# Shaping a minibinder against a dioxygenase small subunit

The starting design is a helical minibinder of 75 residues that rests its second and third helices against the small subunit of 2-halobenzoate 1,2-dioxygenase from Pigmentiphaga.

Target sequence: MTETTNTSLIELLYTEARCLDEQRWQEWLSLYEPDAVFWVPAWKDDHVATDDPSCEISLIYAAGRQRLEERVKRATGTKSLASQPLPRTLRCISNPMVVPADADGAWLVRSYCVTQIYDLRTELLRTAACRCEHTLVMRDGSPRIARKKAVLINDKVPTVLDFYCI

Starting design: SIFDRFDSVEYDRESYEREMEEVIEEIVEEYGLDESQEERAEELFEKAGEIFEKRPLSSYDMQNIVEQVLDIVQR

Helix 2 lies over target Ile57 and Leu59, the loop after it reaches target Val157 to Thr159, and helix 3 faces a basic patch formed by target Arg67, Arg71 and Arg74. Residues belong to the binder unless labelled as the target's.

All structures and outcomes here are computed, with no measurement to confirm them. Each round applies several edits together to the best design so far, so explanations involving a single edit are inferences.

## Helix 2 and the arginine patch

Round 1 makes Leu44→Val, Phe52→Glu and Glu67→Gln. Leu44 touches target Ile57, Phe52 covers target Leu59, and Glu67 forms salt bridges with target Arg71 and Arg74. With these edits, the modelled complex seems far more loosely bound. All three replacements only graze the target, so losing both hydrophobic cover and charge pairing is the likely cause.

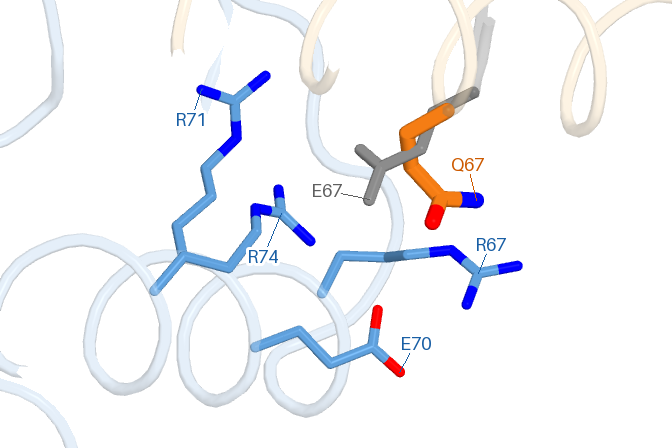
Glu67→Gln beside target Arg67, Glu70, Arg71 and Arg74, with the old side chain gray, the new one orange and target residues blue. Only one of the repeated predictions is pictured each time, with dashes for its possible hydrogen bonds; the text follows the consensus of the predictions, so the two can differ.

Round 2 tries Lys47→Gln, Phe52→Ala and Tyr60→Val. Lys47 has no lasting contact, Phe52 meets target Leu59, and Tyr60 lies against target Arg74 and Ala75, with a backbone hydrogen bond to the arginine. Against the start, the prediction is better, and the edits are kept. Gln47 reaches target Glu56 and Ile57, Val60 fits against target Arg71 and Arg74, and Ala52 sits free. Pro56 now meets target Pro158 and Thr159, perhaps because removing bulk lets the loop settle.

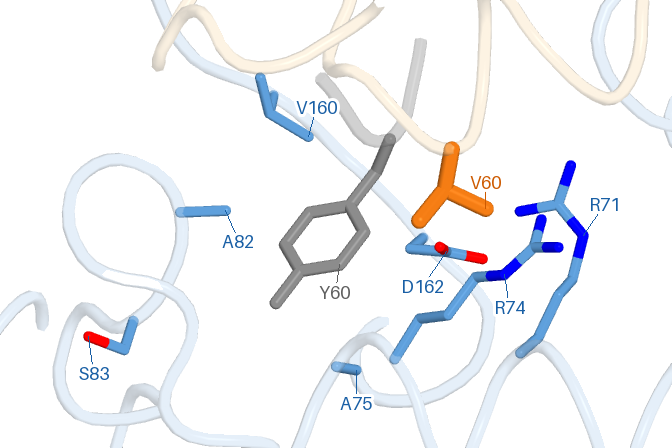
Tyr60→Val near target Arg71, Arg74 and Ala75.

## The loop between helices 2 and 3

Round 3 makes Val9→Gly, Pro56→Asn and Val60→Phe. Val9 brushes target Ala82 and Gln84, while Pro56 and Val60 hold the contacts just described. Predicted affinity falls relative to the best design so far. The binder shifts, Gly9 loses touch, and Asn56 and Phe60 make only glancing contacts. A ring may fit less easily than valine beside the target's arginines.

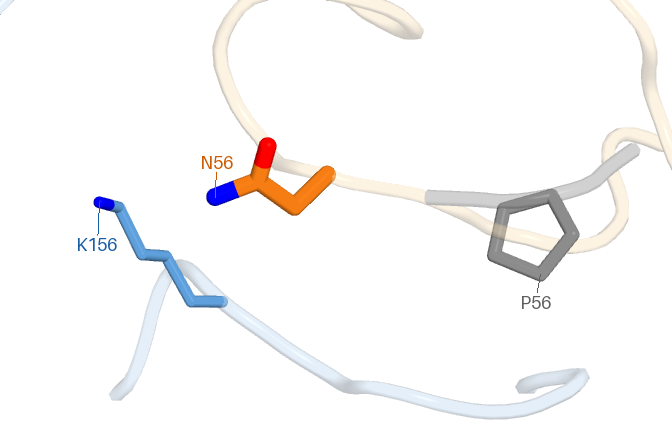
Pro56→Asn near target Lys156, with the old binder overlaid on the new pose.

Round 4 tries Ser8→Val, Lys54→Tyr and Gln63→Asp. Ser8 has no steady partner, and Gln63 hydrogen bonds to target Arg74. Lys54 has a salt bridge to target Asp155 and a backbone hydrogen bond to target Val157. The modelled complex seems more loosely bound. In a shifted pose, Asp63 rests against target Arg74, but neither Val8 nor Tyr54 engages. Losing the lysine's charge pair plausibly unseats the neighbouring loop.

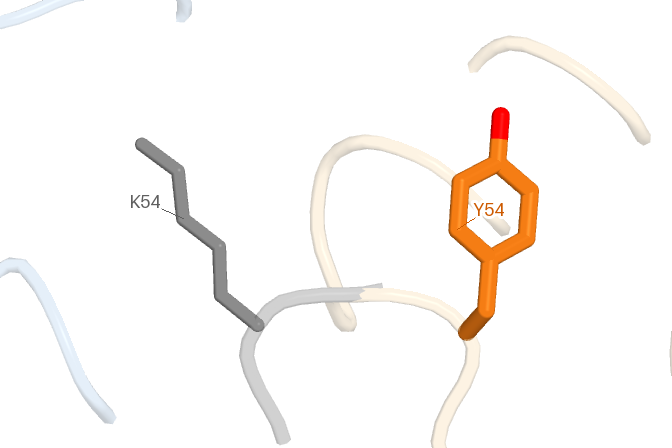
Lys54→Tyr, with the old binder overlaid on the new pose and no target residue near enough to draw.

Round 5 makes Lys54→Arg, Leu57→Met and Gln63→Trp. Lys54 and Gln63 have the same partners as before, and Leu57 skims target Val160. The computed result is worse. Trp63 lies on target Arg71 and Arg74, Met57 is unengaged, and Arg54 sits by the like-charged target Lys156 with no bridge to target Asp155. Positive charge alone seems insufficient at position 54.

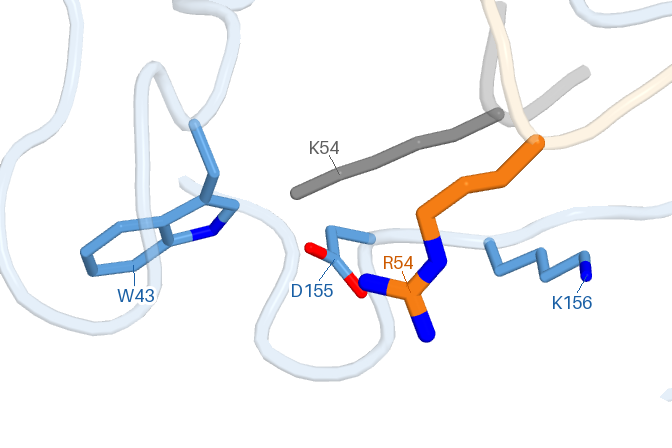
Lys54→Arg among target Trp43, Asp155 and Lys156.

Round 6 tries Val9→Ile, Arg55→Met and Arg75→Gln. Val9 only brushes the target, Arg55 lies against target Leu59 and Val157, and Arg75 has no stable contact by now. Predicted affinity rises, and these edits carry forward. Ile9 nestles against target Leu81 and Ala82, Met55 keeps the arginine's partners and adds target Asp155, and Gln75 stays free. An uncharged, flexible methionine probably suits this largely hydrophobic spot, while isoleucine offers extra reach.

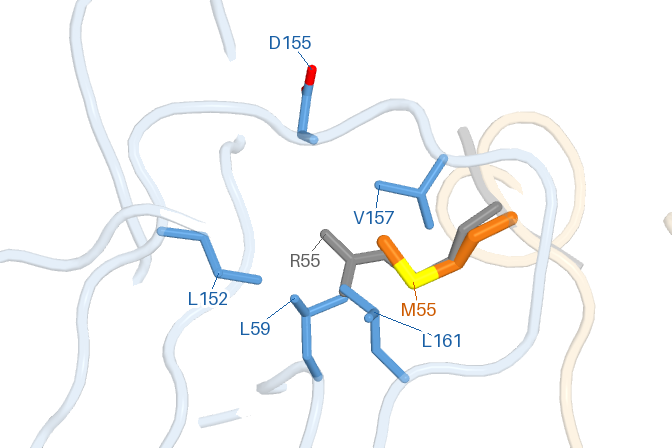
Arg55→Met among target Leu59, Asp155 and Val157.

## Where the helices meet the target's loop and strand

Round 7 makes Ala48→Leu, Ser58→Asp and Asp61→Leu. Ala48 touches target Ile57, Ser58 touches target Val160, and Asp61 pairs with target Arg71. The modelled complex seems much more loosely bound. The binder moves, leaving Leu48 without a steady contact and Asp58 and Leu61 with only faint ones. Leucine may be too large for the alanine's place.

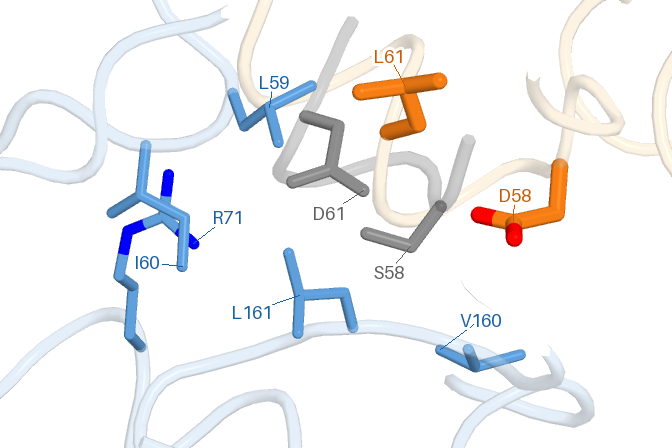
Asp61→Leu and Ser58→Asp near target Leu59, Arg71 and Val160.

Round 8 tries Ile9→Arg, Gln47→Glu and Ala48→Leu. Ile9 contacts target Leu81 and Ala82, and the other two contact target Ile57. The prediction comes out far worse. In the altered pose, Arg9 approaches the like-charged target Arg121, while Glu47 and Leu48 scarcely reach target Ile57. Leu48 is again a suspect, though putting a charge at a hydrophobic contact could also contribute.

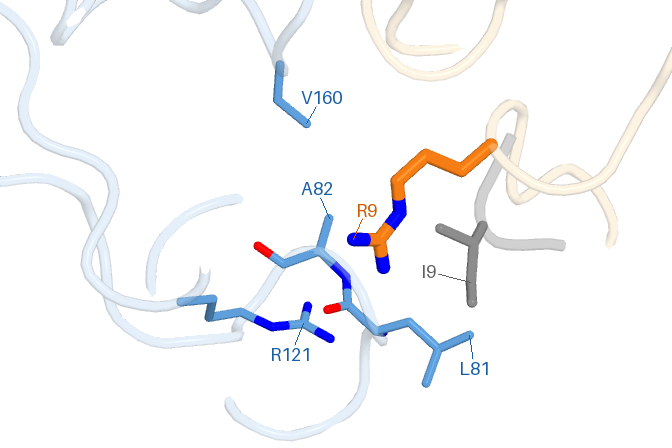
Ile9→Arg near target Leu81, Ala82 and Arg121, with the old binder overlaid on the new pose.

Round 9 makes Asp61→Ala, Glu67→Asp and Ile72→Val. Asp61 bridges to target Arg71, Glu67 now bridges to target Arg67, and Ile72 spans target Ser54, Cys55 and Glu56. Expected affinity falls. The binder repositions, Ala61 loses contact, and Val72 meets target Ser54 and Tyr61. Asp67 pairs with the whole arginine patch, which suggests that extra salt bridges need not compensate for disturbed packing.

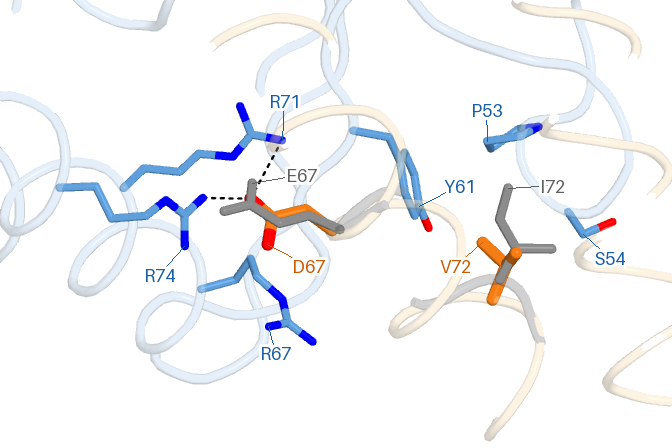
Glu67→Asp and Ile72→Val near target Ser54, Tyr61, Arg67, Arg71 and Arg74, with the old binder overlaid on the new pose.

Round 10 tries Ile51→Lys, Asp61→Leu and Ile72→Val. Ile51 sits on target Ala42 and Leu59, and the other two start as in round 9. The modelled complex seems far more loosely bound. As the pose changes, Lys51 trades target Leu59 for target Ile57 and hydrogen bonds to the backbone of target Trp43. Leu61 is unengaged, and Val72 retains only target Ser54. Placing a charge in nonpolar surroundings probably costs more than that bond returns.

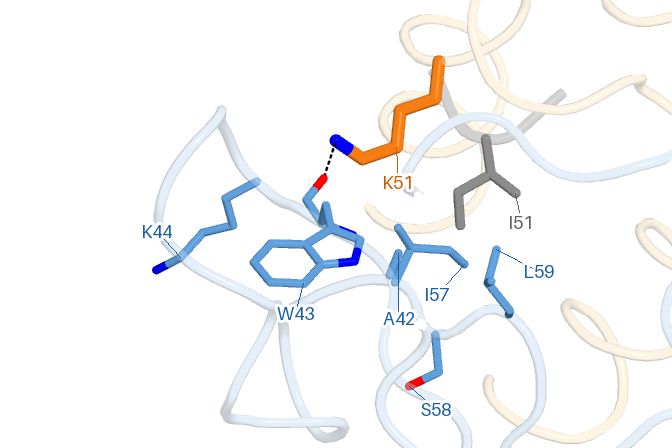
Ile51→Lys beside target Ala42, Trp43, Ile57 and Leu59.

## Around target Val160 and Ile57

Round 11 makes Pro56→Ser, Asp61→Val and Asn64→Trp. Pro56 lies along target Pro158 to Val160, Asp61 pairs with target Arg71, and Asn64 hydrogen bonds to the backbone of target Tyr61. The prediction is about equivalent, and the edits are not kept. The binder shifts and Ser56 makes little contact, but Val61 meets target Arg74 and Trp64 spreads over target Arg71, Arg74, Val160 and Asp162. Its broad ring may offset the losses, so neither Pro56 nor Asp61 looks indispensable.

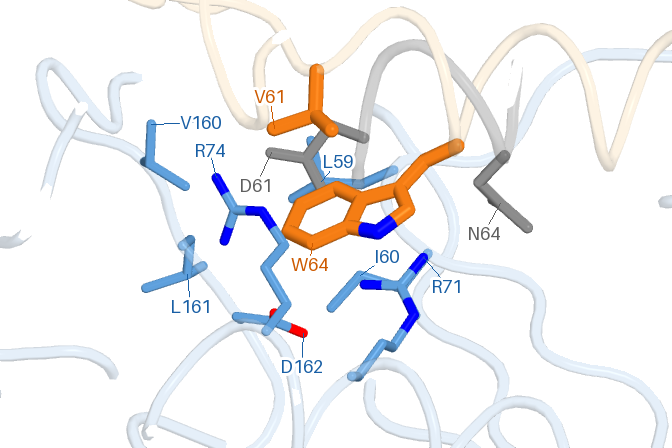
Asn64→Trp and Asp61→Val near target Arg71, Arg74, Val160 and Asp162.

Round 12 tries Ile51→Phe, Met55→Trp and Ile72→Phe. Ile51 and Met55 share target Leu59, and Ile72 covers target Ser54 to Glu56. Predicted affinity drops. Phe51 finds target Ala42 and Ile57, Trp55 finds target Leu59 and Lys156, and Phe72 finds target Pro53, Ser54 and Ile57. However, the binder moves and Glu10 leaves target Val160, so the rings seem to fit at the expense of contacts elsewhere.

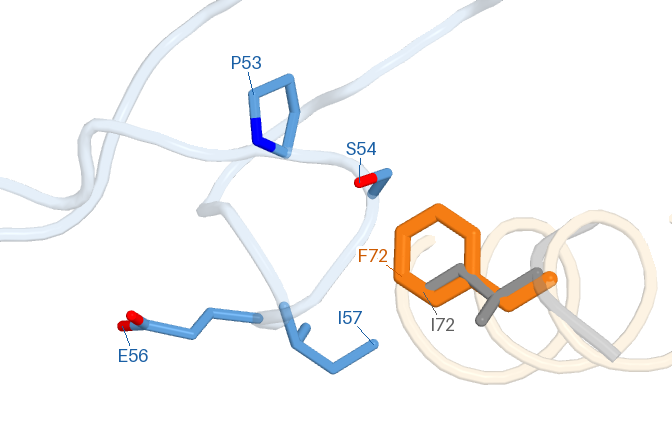
Ile72→Phe near target Pro53, Ser54, Glu56 and Ile57, with the old binder overlaid on the new pose.

Round 13 makes Glu10→Asp, Leu44→Arg and Leu57→Asp. Glu10 rests on target Val160, which Leu57 just brushes, and Leu44 touches target Ile57. The modelled complex seems much more loosely bound. Arg44 still reaches target Ile57 in a shifted pose, but Asp10 disengages and Asp57 only skims target Thr159. Shorter or newly charged side chains probably match these hydrophobic partners poorly.

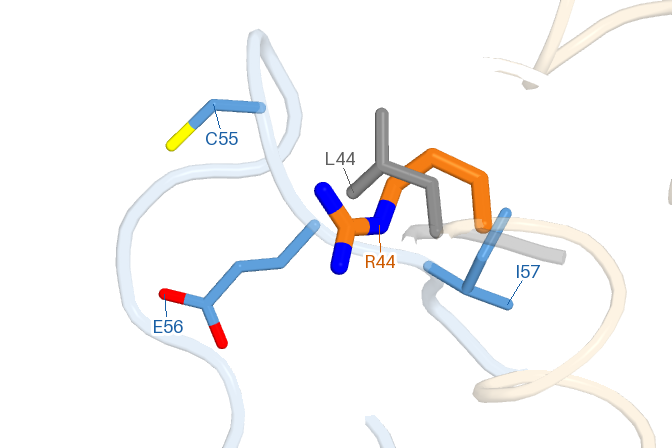
Leu44→Arg beside target Cys55, Glu56 and Ile57.

## Helix 3 and the interface rim

Round 14 tries Ser58→Leu, Val60→Trp and Gln68→Thr. Ser58 touches target Val160, and Val60 touches target Arg71 and Arg74. Gln68 fits among target Ile57, Ser58 and Tyr61, hydrogen bonding to that serine's backbone. The computed result is far worse. Leu58 keeps its partner, and Trp60 contacts target Arg74 and Ala75 and hydrogen bonds to target Asp162, but Thr68 hardly reaches the target. Threonine is probably too short, and bulk at position 60 may again hurt.

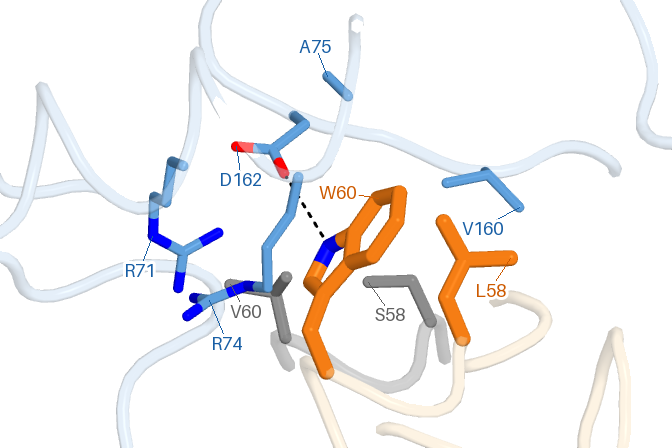
Val60→Trp and Ser58→Leu near target Arg74, Ala75, Val160 and Asp162.

Round 15 makes Tyr16→Phe, Glu42→Arg and Gln63→Glu. None of the old residues holds a steady target contact at this stage. Predicted affinity rises, and all three edits are kept. Phe16 and Arg42 remain off the interface, while Glu63 forms a salt bridge with target Arg74. That pairing is the likeliest explanation: glutamate reaches further than the aspartate of round 4, which made no such bridge.

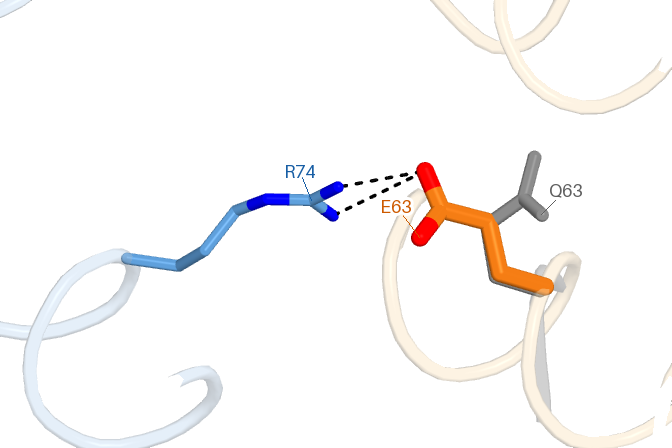
Gln63→Glu beside target Arg74.

Round 16 tries Asp7→Glu, Arg40→Phe and Ala48→Gly. Asp7 grazes target Leu81, Arg40 hydrogen bonds to the backbone of target Cys55, and Ala48 now only brushes target Ile57. The modelled complex seems about as tightly bound, and the edits are not adopted. Glu7 is free, while Phe40 and Gly48 touch lightly, suggesting that the arginine's hydrogen bond adds little.

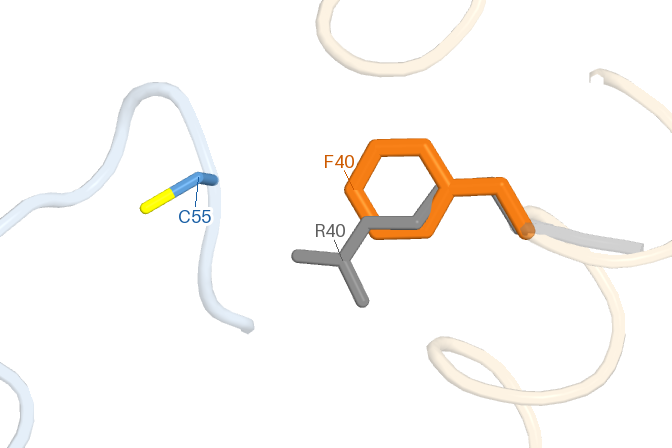
Arg40→Phe beside target Cys55.

## The whole interface

The best design overall comes from round 15. It carries Lys47→Gln, Phe52→Ala and Tyr60→Val; Val9→Ile, Arg55→Met and Arg75→Gln; and Tyr16→Phe, Glu42→Arg and Gln63→Glu. It is predicted to bind far better than the start, with a confidently modelled interface.

Final design: SIFDRFDSIEYDRESFEREMEEVIEEIVEEYGLDESQEERARELFEQAGEIAEKMPLSSVDMENIVEQVLDIVQQ

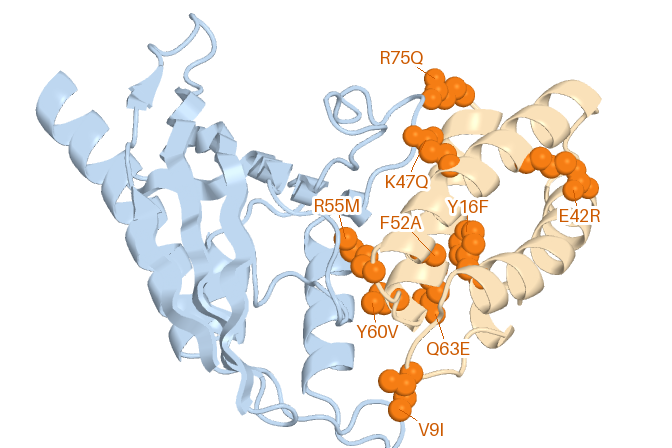
The final complex, with the target pale blue, the binder pale orange and side chains that differ from the start as orange spheres.

The predictions favor medium-sized, nonaromatic hydrophobic side chains on the target's nonpolar spots: Ile9 on target Leu81, Leu44 on target Ile57, and Ile51 and Met55 around target Leu59. Ile72 similarly covers target Ser54 to Glu56. They also favor acids at positions 61, 63 and 67 facing the target's arginines, beside a compact Val60, although Asp61 appears replaceable when other contacts compensate. Lys54 pairing with target Asp155 and Gln68 reaching the backbone of target Ser58 supply polar contacts of suitable length.

The predictions argue against charges at positions 9, 44 and 51, leucine at 48, shorter side chains at 68 and 72, and aromatic rings at 51, 54, 55, 60 and 72. Since no edit is tested alone, these are trends, and together they favor a close, charge-matched fit that preserves the surrounding contacts.